# Mutating an antibody Fv against MutT

The target is the protein annotated as DNA mismatch repair protein MutT from Deinococcus cellulosilyticus, or possibly one domain of it. The site is a patch of strands and loops bordered by a helix, where hydrophobic side chains lie among charged ones.

Target sequence: MKKANGMILEQPLIQNAAGMVVINAQQQILLQQRASGLWDLPGGHLEPGESLEECAFRETLEETGLQVHAAHLLGVASGKDVYVDTPEGQRIFYVTAIYQAKAFEGELSCSSESKAVGFFPLHSLPDVISPSVKCVLQHLRENGL

Starting heavy-chain and light-chain variable domains: VH: QVQLVQSGAEVKKPGSSVKVSCKASGYTYTDDGAHWVRQAPGQGLEWMGWIDLEYGYIQYNEKFKGRVTITADKSTSTAYMELSSLRSEDTAVYYCARSEGKDDYWGQGTTVTVSS VL: DIQMTQSPSSLSASVGDRVTITCKASQNILKVLAWYQQKPGKAPKSLISSASYLQSGVPSRFSGSGSGTDFTLTISSLQPEDFATYFCQQSVDTPFTFGQGTKVEIK

This is the structural model for those sequences.
């Protein structure tokens, strides 16, 4: 949208987001379950005034209780095939910066906004996972994890 | 108070279609999902499919794939389920259900009777 | 598909009894399990989500516990309005399957 004025323009939307890959010592990946039942990385939409890294840290803490102290950029999910279609027929192209935590602390806690958080073995994920998780899995396989 | 209000009962002939609506009120319709569940007379509950309203994901129970279509209209806070090629065994009460975080809500049900 | 098996299929109890219903999942579902109450001719009513999270307006005599594959719904002191059929449902992965139900009848 060009301007926040209550009108929606008839052009494709681009949504900026950030996500966090947290892998524990047992080679399990942290996922959070959205209210709908979809499993996703910790993460969310970029807010005005924050960097993508700050977004990933903030959302991970809010959604899972884990405090990330250091991370590196794993990659960016974007492109002609990286979109979702809303029920209203709007196509939203996502540009999602995906970080991997290098250091984190705290105890898992589930926010009131999500159904669950948990660590999953990389070979034993639920079938209902987000595009960001699919991208991460492909990246990890290509790098021998 | 979150409330889910469904459209009224329907009597249908085999081979036709039915479209059930489920209107939500009392909360923000921005980041939850809508589920459809049915219950044939004297039977248990059967999950038919869902739509994730934030990402637009739709998934159907394979049992109904090809005959069921789930849609939503955020501007009216209404989800829809359409079942085509109706058979007598589709006679059931059809429920919508929605979640917001850990809070779960059910509609009152819509009776669909399929008879020749 | 994740199969959900409830026990018992039915039970008879008196007002004031402690009632326990179990639900077993065929694989690990973490705590992503809900309990519903259904009376004849009525929609299901949500009692518990996320294994132990009590829904708004549900009396405190209802409680849920469990993690992984084994879950329990407990009614600490059965009341006349609690005679109904109870269902569990997992929502960790699709299809989001229900247990077959447990009918609680008056003795």
């Amino acid at each position: 949208m060009k301007k926040a004025n209550g009108m929606i323009l008839e052009q494709p939307l681009i949504q900026n987001a950030a996500g966090m890959v947290v892998i524990n010592a047992q080679q399990q990946i942290l996922l959070q379950q959205r209210a709908s039942g979809l499993w996703d990385l910790p993460g969310g939409h970029l807010e005005p005034g924050e960097s993508l890294e700050e977004c990933a840290f903030r959302e991970t803490l809010e959604e899972t209780g884990l405090q990330v102290h250091a991370a590196h950029l794993l990659g960016v999910a974007s492109g002609k095939d990286v979109y979702v279609d809303t029920p209203e027929g709007q196509r939203i192209f996502y540009v999602t910066a995906i970080y991997q935590a290098k250091a984190f602390e705290g105890e898992l806690s589930c926010s009131s906004e999500s159904k669950a958080v948990g660590f999953f073995p990389l070979h034993s994920l639920p079938d209902v996972i987000s595009p960001s998780v699919k991208c991460v899995l492909q990246h990890l396989r290509e790098n021998g994890l | 108070q979150v409330q889910l209000v469904q459209s009224g009962a329907e009597v249908k002939k085999p081979g036709s279609s039915v479209k059930v609506s489920c209107k939500a009120s009392g909360y923000t319709y921005t980041d939850d999902g809508a589920h459809w569940v049915r219950q044939a007379p004297g039977q248990g509950l059967e999950w038919m499919g869902w739509i994730d309203l934030e990402y637009g994901y739709i998934q159907y129970n394979e049992k109904f794939k090809g005959r069921v279509t789930i849609t939503a209209d955020k501007s009216t806070s209404t989800a829809y389920m359409e079942l085509s090629s109706l058979r007598s065994e589709d006679t059931a009460v059809y429920y919508c259900a929605r979640s917001e975080g850990k809070d779960d809500y059910w509609g009152q049900g819509t009776t669909v009777t399929v008879s020749s | 598909d994740i199969q959900m098996t409830q026990s018992p299929s039915s039970l008879s109890a008196s007002v004031g009894d402690r009632v326990t219903i179990t639900c077993k999942a065929s694989q690990n579902i973490l705590k992503v399990l809900a309990w519903y109450q259904q009376k004849p001719g009525k929609a299901p009513k949500s009692l518990i989500s996320s294994a132990s999270y009590l829904q708004s307006g549900v009396p405190s005599r209802f409680s849920g516990s469990g993690s992984g594959t084994d879950f329990t719904l407990t009614i600490s002191s059965l009341q006349p309005e609690d005679f109904a059929t109870y269902f569990c449902q997992q929502s960790v992965d699709t299809p989001f399957t229900f247990g077959q139900g447990t009918k609680v009848e008056i003795k």

Numbering runs sequentially along each chain and follows no antibody scheme. Every structure and binding effect here, however plausible, is computed rather than measured. Each mutant is built on and compared with the template, the best design so far.

## Heavy-chain Y55W and light-chain V32P

Should we expect this pair to leave binding intact, or change it? It is predicted to change it greatly for the worse.

In the template, heavy-chain Tyr55 lies against the target's Leu38 and Val84 and hydrogen-bonds to Asp40, while light-chain Val32 meets the target's Trp39. The mutant cannot be placed reliably. Tryptophan is larger and lacks the hydroxyl, and proline constrains the backbone, so either could be responsible.

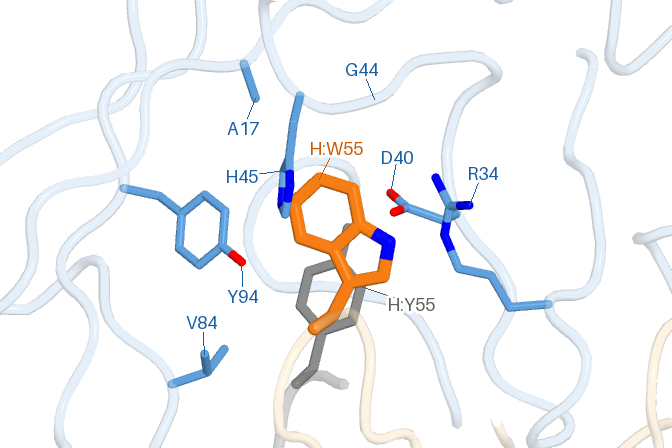
Heavy-chain Y55W near the target's Arg34, Asp40 and Val84, with the old side chain gray, the new one orange and target residues blue. In every panel, a dashed line is a polar contact in that particular model; a bond that most other predictions lack is treated as absent in the text.

## Heavy-chain E54L and G101I

How does binding fare with these two mutations? It is predicted to improve, and both enter the template.

In CDR-H2, Leu54 gives up the glutamate's salt bridge to the target's Arg34, but still rests against that residue and adds Val84. In CDR-H3, Gly101 only grazes the target, whereas Ile101 packs against its Ala35, Glu113 and Ser114. Heavy-chain Asp104 also loses its salt bridge to the target's Lys115. The added packing plausibly outweighs two exposed ion pairs, though neither mutation can be credited alone.

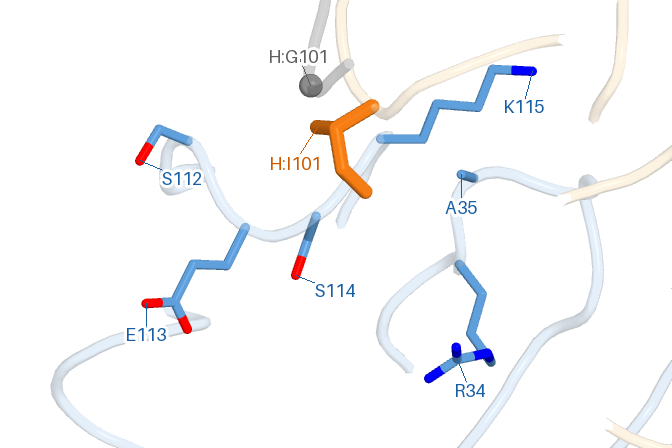
Heavy-chain G101I beside the target's Ala35, Glu113 and Ser114.

## Heavy-chain I101F and light-chain D93V

With these mutations, would the complex be more or less stable? Far less stable, by prediction.

No dependable binding mode emerges. A rigid phenyl ring may not fit where Ile101 does. Light-chain Asp93, in CDR-L3, touches the target's Pro126 and hydrogen-bonds to the backbone of Asp127. Valine removes a nearby like charge, but its side chain cannot make that bond.

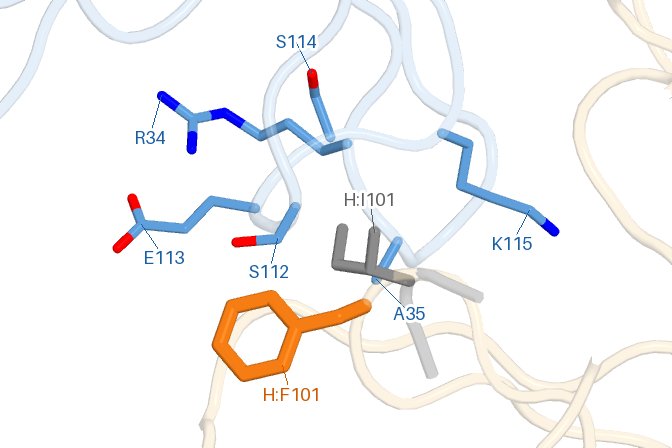
Heavy-chain I101F near the target's Ala35, Glu113 and Ser114.

## Heavy-chain L54G and I101S

Does this pair strengthen the hold on the target? No, predicted binding gets weaker.

Gly54 loses the target's Arg34 and only brushes Val84, and Ser101 makes just glancing contact where isoleucine packs. Heavy-chain Lys102 gains contacts with the target's Ser111 and Ser114, apparently too little to compensate. This supports the value of hydrophobic bulk at one or both positions.

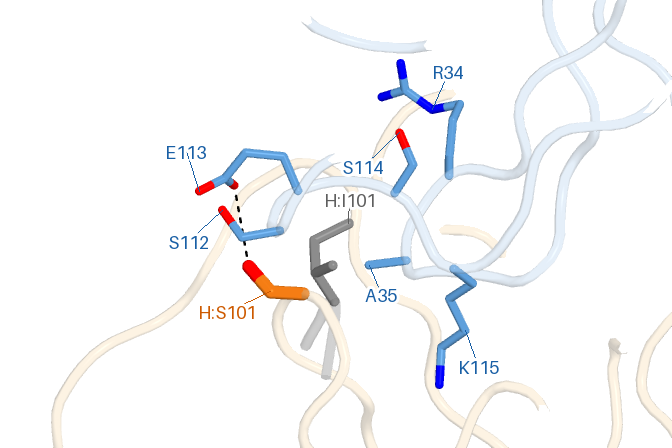
Heavy-chain I101S near the target's Ala35 and Ser112 through Lys115.

## Heavy-chain D52E and Y57Q

Should we expect these mutations to boost binding? Yes, a boost is predicted, and both are carried forward.

Asp52 hydrogen-bonds to the target's Ser36, while the longer Glu52 lies against Leu38 instead. Tyr57 packs against the target's Leu38 and Pro131, while Gln57 hydrogen-bonds to Lys134 and the backbone of Ile129. A flexible amide can both donate and accept hydrogen bonds, which may suit the edge of this helix, although the two effects are not separated.

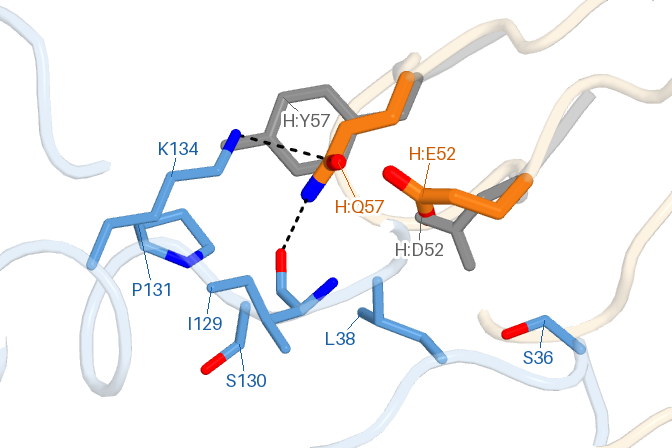
Heavy-chain Y57Q and D52E with the target's Ser36, Leu38, Ile129 and Lys134.

## Light-chain D93R

Does this charge reversal leave binding intact, or change it? Predicted binding stays about the same, so the template keeps Asp93.

Arginine removes the like-charge pairing with the target's Asp127 but forms no salt bridge to it. It leaves Pro126 and Asp127 to hydrogen-bond with the target's Ser124 and the backbone of Leu125. Elsewhere, heavy-chain Tyr55 gains the target's Tyr83 and light-chain Val92 loses Trp39, among other shifts that seem to cancel.

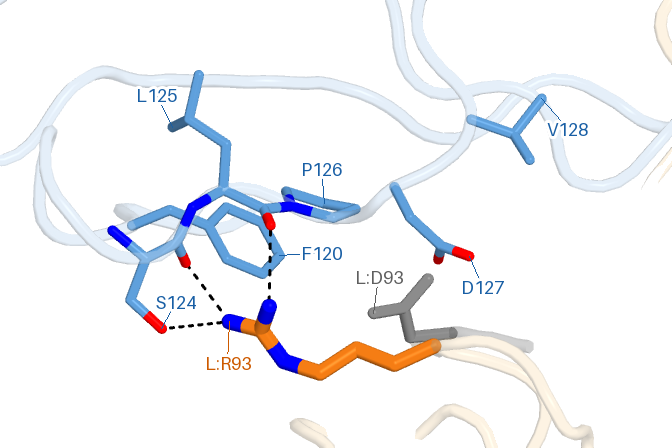
Light-chain D93R beside the target's Ser124, Leu125 and Asp127.

## Heavy-chain G33K and E100K

What becomes of binding with these two lysines? It is predicted to be severely impaired.

Gly33, in CDR-H1, sits just off the target's Ser36, and Glu100 lightly touches its Ala35 and Lys115. The model finds no convincing arrangement for the mutant. Lys33 may lack room and Lys100 may repel the target's Lys115, but both explanations are inferences.

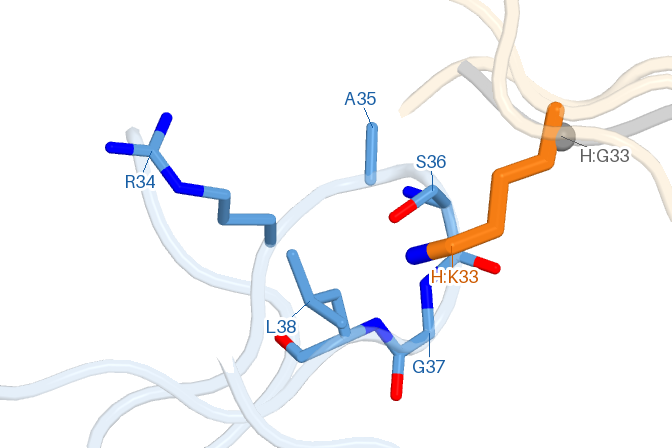
Heavy-chain G33K, laid onto the earlier design's pose, near the target's Ala35, Ser36 and Gly37.

## Heavy-chain Q57W

Would tryptophan here make the complex more or less stable? The modelled complex is much less stable.

Trp57 rests on the target's Pro131 but loses the glutamine's hydrogen bonds to Ile129 and Lys134. As a lone mutation, it suggests that those polar links are worth more here than a large aromatic surface.

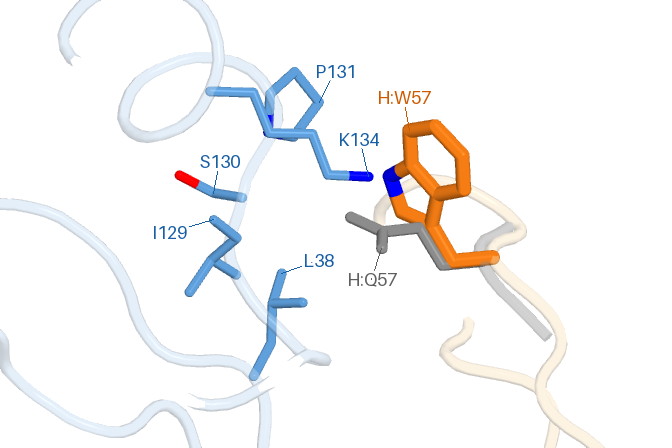
Heavy-chain Q57W near the target's Ile129, Pro131 and Lys134.

## Heavy-chain Y55P and light-chain D93S

Do these mutations tighten the grip on the target? No, it is predicted to be far weaker.

The mutant has no trustworthy pose. Proline cannot span the target's Leu38, Val84 and Pro131 as Tyr55 does, and may distort CDR-H2. Ser93 may miss the aspartate's bond to the target's Asp127 backbone. Since position 93 tolerates arginine, proline is the likelier cause, though this is unproven.

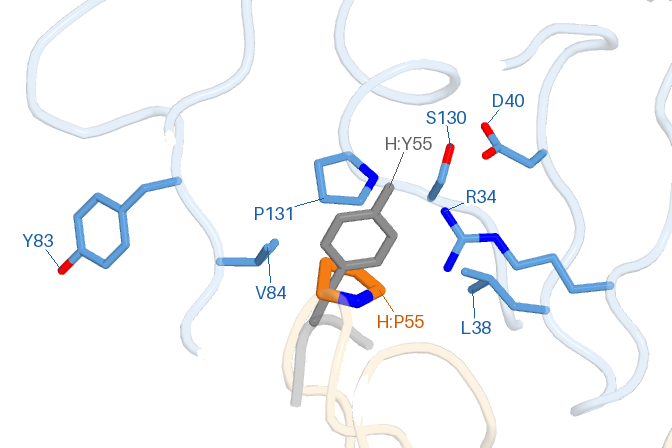
Heavy-chain Y55P near the target's Leu38, Val84 and Pro131.

## Heavy-chain E52Q and L54P

Is a boost likely from this pair? No, expect a steep decline in predicted binding.

The template's Glu52 touches the target's Leu38, and Leu54 touches its Arg34 and Val84, but the mutant's placement is too uncertain to assign contacts. Glutamine keeps the shape of glutamate without its charge. Proline looks more disruptive, as it shortens the side chain and restricts the loop.

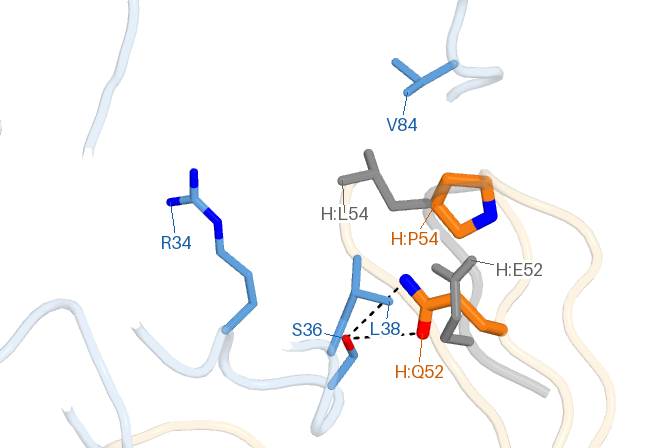
Heavy-chain L54P and E52Q near the target's Arg34, Leu38 and Val84.

## Heavy-chain G33F

Should we expect phenylalanine here to preserve binding, or change it? The prediction is a large change for the worse.

Unlike glycine, Phe33 packs against the target's Ala35 and Ser36. However, heavy-chain Asp31 and Trp50 both lose hydrogen bonds to the Ser36 backbone, and Glu52 comes away from the target's Leu38. The ring seems to occupy space that the target's loop needs.

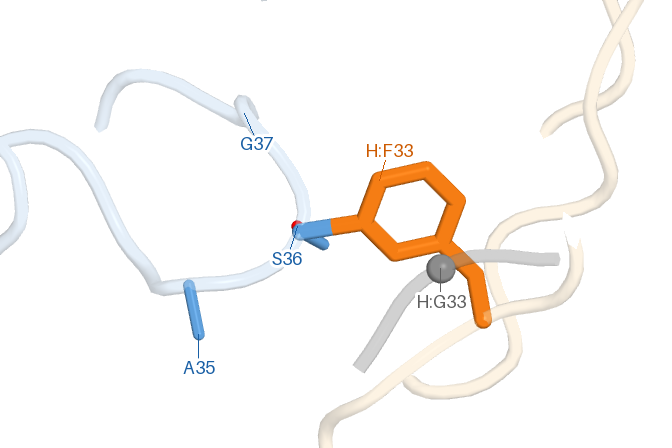
Heavy-chain G33F beside the target's Ala35, Ser36 and Gly37.

## Heavy-chain D31N

How does binding respond to this amide? Predicted binding improves, and Asn31 joins the template.

Asn31 keeps the main-chain hydrogen bond with the target's Ser36 but drops the aspartate's salt bridge to Arg34. Heavy-chain Trp50 shifts its packing from the target's Ser36 to Gly37, Glu52 gains Ser36 and Leu54 gains Leu38, while light-chain Thr94 loses Val128. The loops may settle more snugly, but the contacts give no clear explanation.

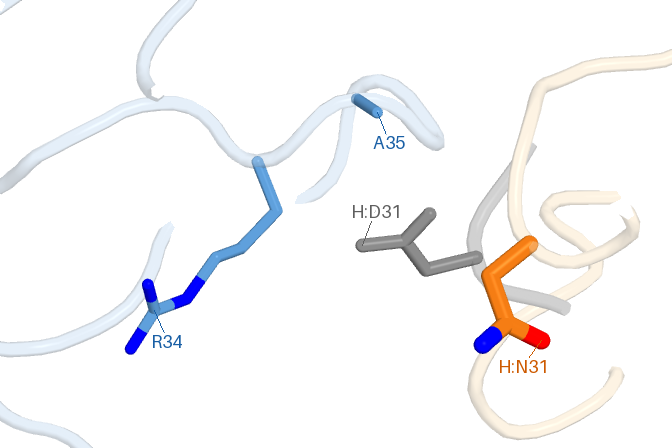
Heavy-chain D31N near the target's Arg34 and Ala35.

## Heavy-chain G33S and L54V

Would this pair leave the complex more or less stable? It is computed to be less stable.

Ser33 packs against the target's Ser36 and hydrogen-bonds to its backbone, but heavy-chain Trp50 loses its own bond to that backbone. The shorter Val54 keeps the target's Val84 and loses Leu38. Heavy-chain Gln57 also releases the target's Lys134. Crowding at 33, reduced reach at 54, or both could account for the result.

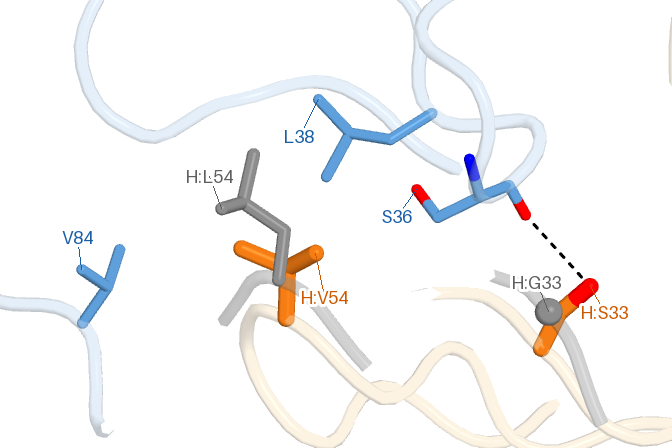
Heavy-chain L54V and G33S with the target's Ser36, Leu38 and Val84.

## Heavy-chain L54W and E100M

Do these mutations strengthen binding? No, the model makes it much weaker.

Trp54 keeps the target's Val84 but exchanges Leu38 for Tyr94, and heavy-chain Glu52 loses both Ser36 and Leu38. Met100 lacks the main-chain hydrogen bond that Glu100 makes to the target's Lys115. Both CDR-H2 and CDR-H3 thus lose contacts, and the blame cannot be divided.

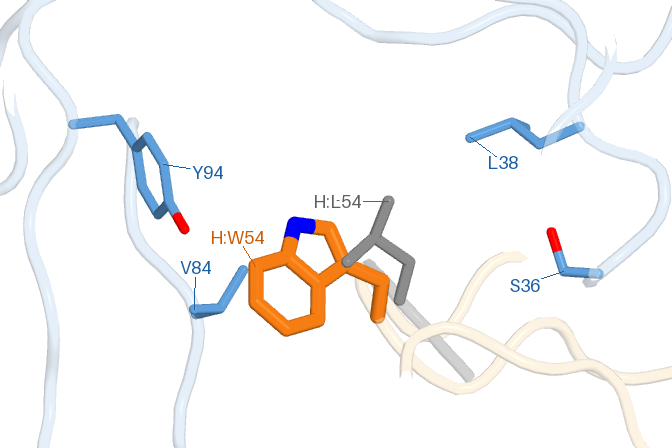
Heavy-chain L54W among the target's Leu38, Val84 and Tyr94.

## Light-chain L30A

Should we expect alanine here to raise affinity? No, a large drop is predicted.

Leu30, in CDR-L1, fits against the target's Trp39, Gly118 and Phe120, whereas Ala30 makes no lasting contact. Across the interface, heavy-chain Asn31 and Trp50 lose their hydrogen bonds to the target's Ser36, though heavy-chain His35 gains one. The leucine appears to be a hydrophobic anchor that helps position the whole Fv.

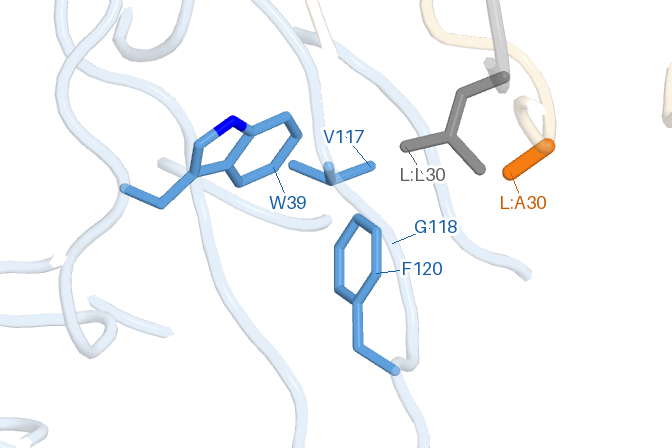
Light-chain L30A facing the target's Trp39, Gly118 and Phe120.

## Heavy-chain L54Y

Is binding left intact by tyrosine here, or changed? It is predicted to be far worse.

Tyr54 keeps the target's Val84 and adds a hydrogen bond to Tyr94, but loses Leu38. Heavy-chain Gln57 also parts from the target's Val128 and Lys134. As with Trp54, the ring reaches toward Tyr94 at the expense of Leu38, which suggests that fit matters more than size.

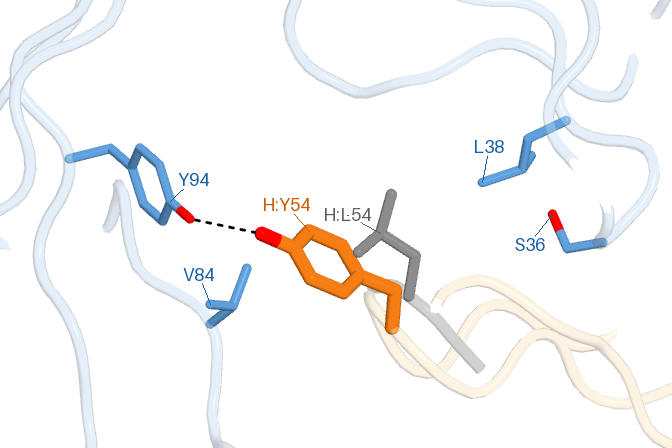
Heavy-chain L54Y among the target's Leu38, Val84 and Tyr94.

## Heavy-chain S99H

What does histidine here do to binding? It sharply impairs predicted binding.

Ser99, in CDR-H3, hydrogen-bonds to the target's Lys115, while His99 merely skims Ala35. Light-chain Ser91 picks up Lys115, but heavy-chain Trp50 loses its bond to the target's Ser36 and Leu54 loses Leu38. The ring is probably too bulky to stand in for a small hydroxyl.

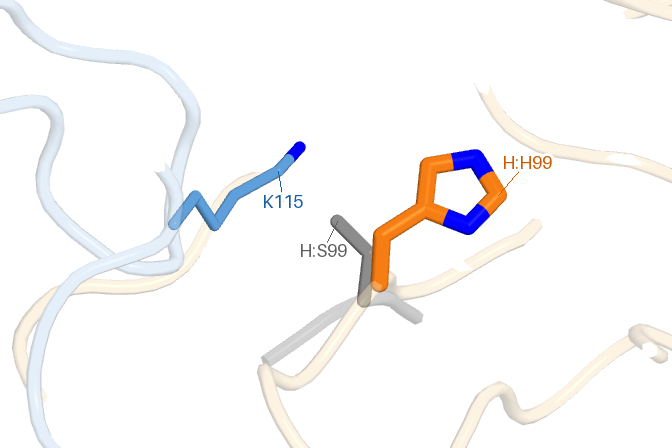
Heavy-chain S99H beside the target's Lys115.

## What this target wants from a binder

The best design carries heavy-chain D31N, D52E, E54L, Y57Q and G101I with the original light chain. It is predicted to bind far better than the start, through a confidently modelled interface.

Final sequences: VH: QVQLVQSGAEVKKPGSSVKVSCKASGYTYTNDGAHWVRQAPGQGLEWMGWIELLYGQIQYNEKFKGRVTITADKSTSTAYMELSSLRSEDTAVYYCARSEIKDDYWGQGTTVTVSS VL: DIQMTQSPSSLSASVGDRVTITCKASQNILKVLAWYQQKPGKAPKSLISSASYLQSGVPSRFSGSGSGTDFTLTISSLQPEDFATYFCQQSVDTPFTFGQGTKVEIK

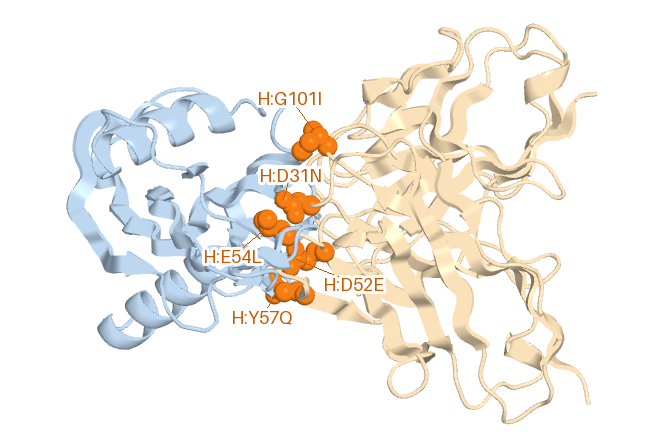
The whole final complex, with the target pale blue, the binder pale orange and side chains that differ from the start as orange spheres.

The predictions favor well-fitted hydrophobic contacts. Light-chain Leu30, Val32 and Val92 gather around the target's Trp39, with Leu30 and Val92 also reaching Phe120. Heavy-chain Leu54 and Tyr55 cover the target's Leu38 and Val84, and Ile101 meets its Ala35, Glu113 and Ser114. Medium aliphatic side chains fare best at heavy-chain 54 and 101, although they arrive together.

The predictions also favor a network of hydrogen bonds: heavy-chain Asn31, Trp50 and Glu52 to the target's Ser36, the Gln57 amide to Ile129 and Lys134, and the small Ser99 hydroxyl to Lys115. Glycine at heavy-chain 33 seems to leave room for the Ser36 loop. Salt bridges to the target's Arg34 appear dispensable, and light-chain 93 accepts aspartate or arginine.

The clearest things to avoid, on these predictions, are aromatic rings at heavy-chain 33, 54, 57 and 99, and shrinking light-chain Leu30. Prolines in the contact loops also look risky, though each is tested only alongside another mutation.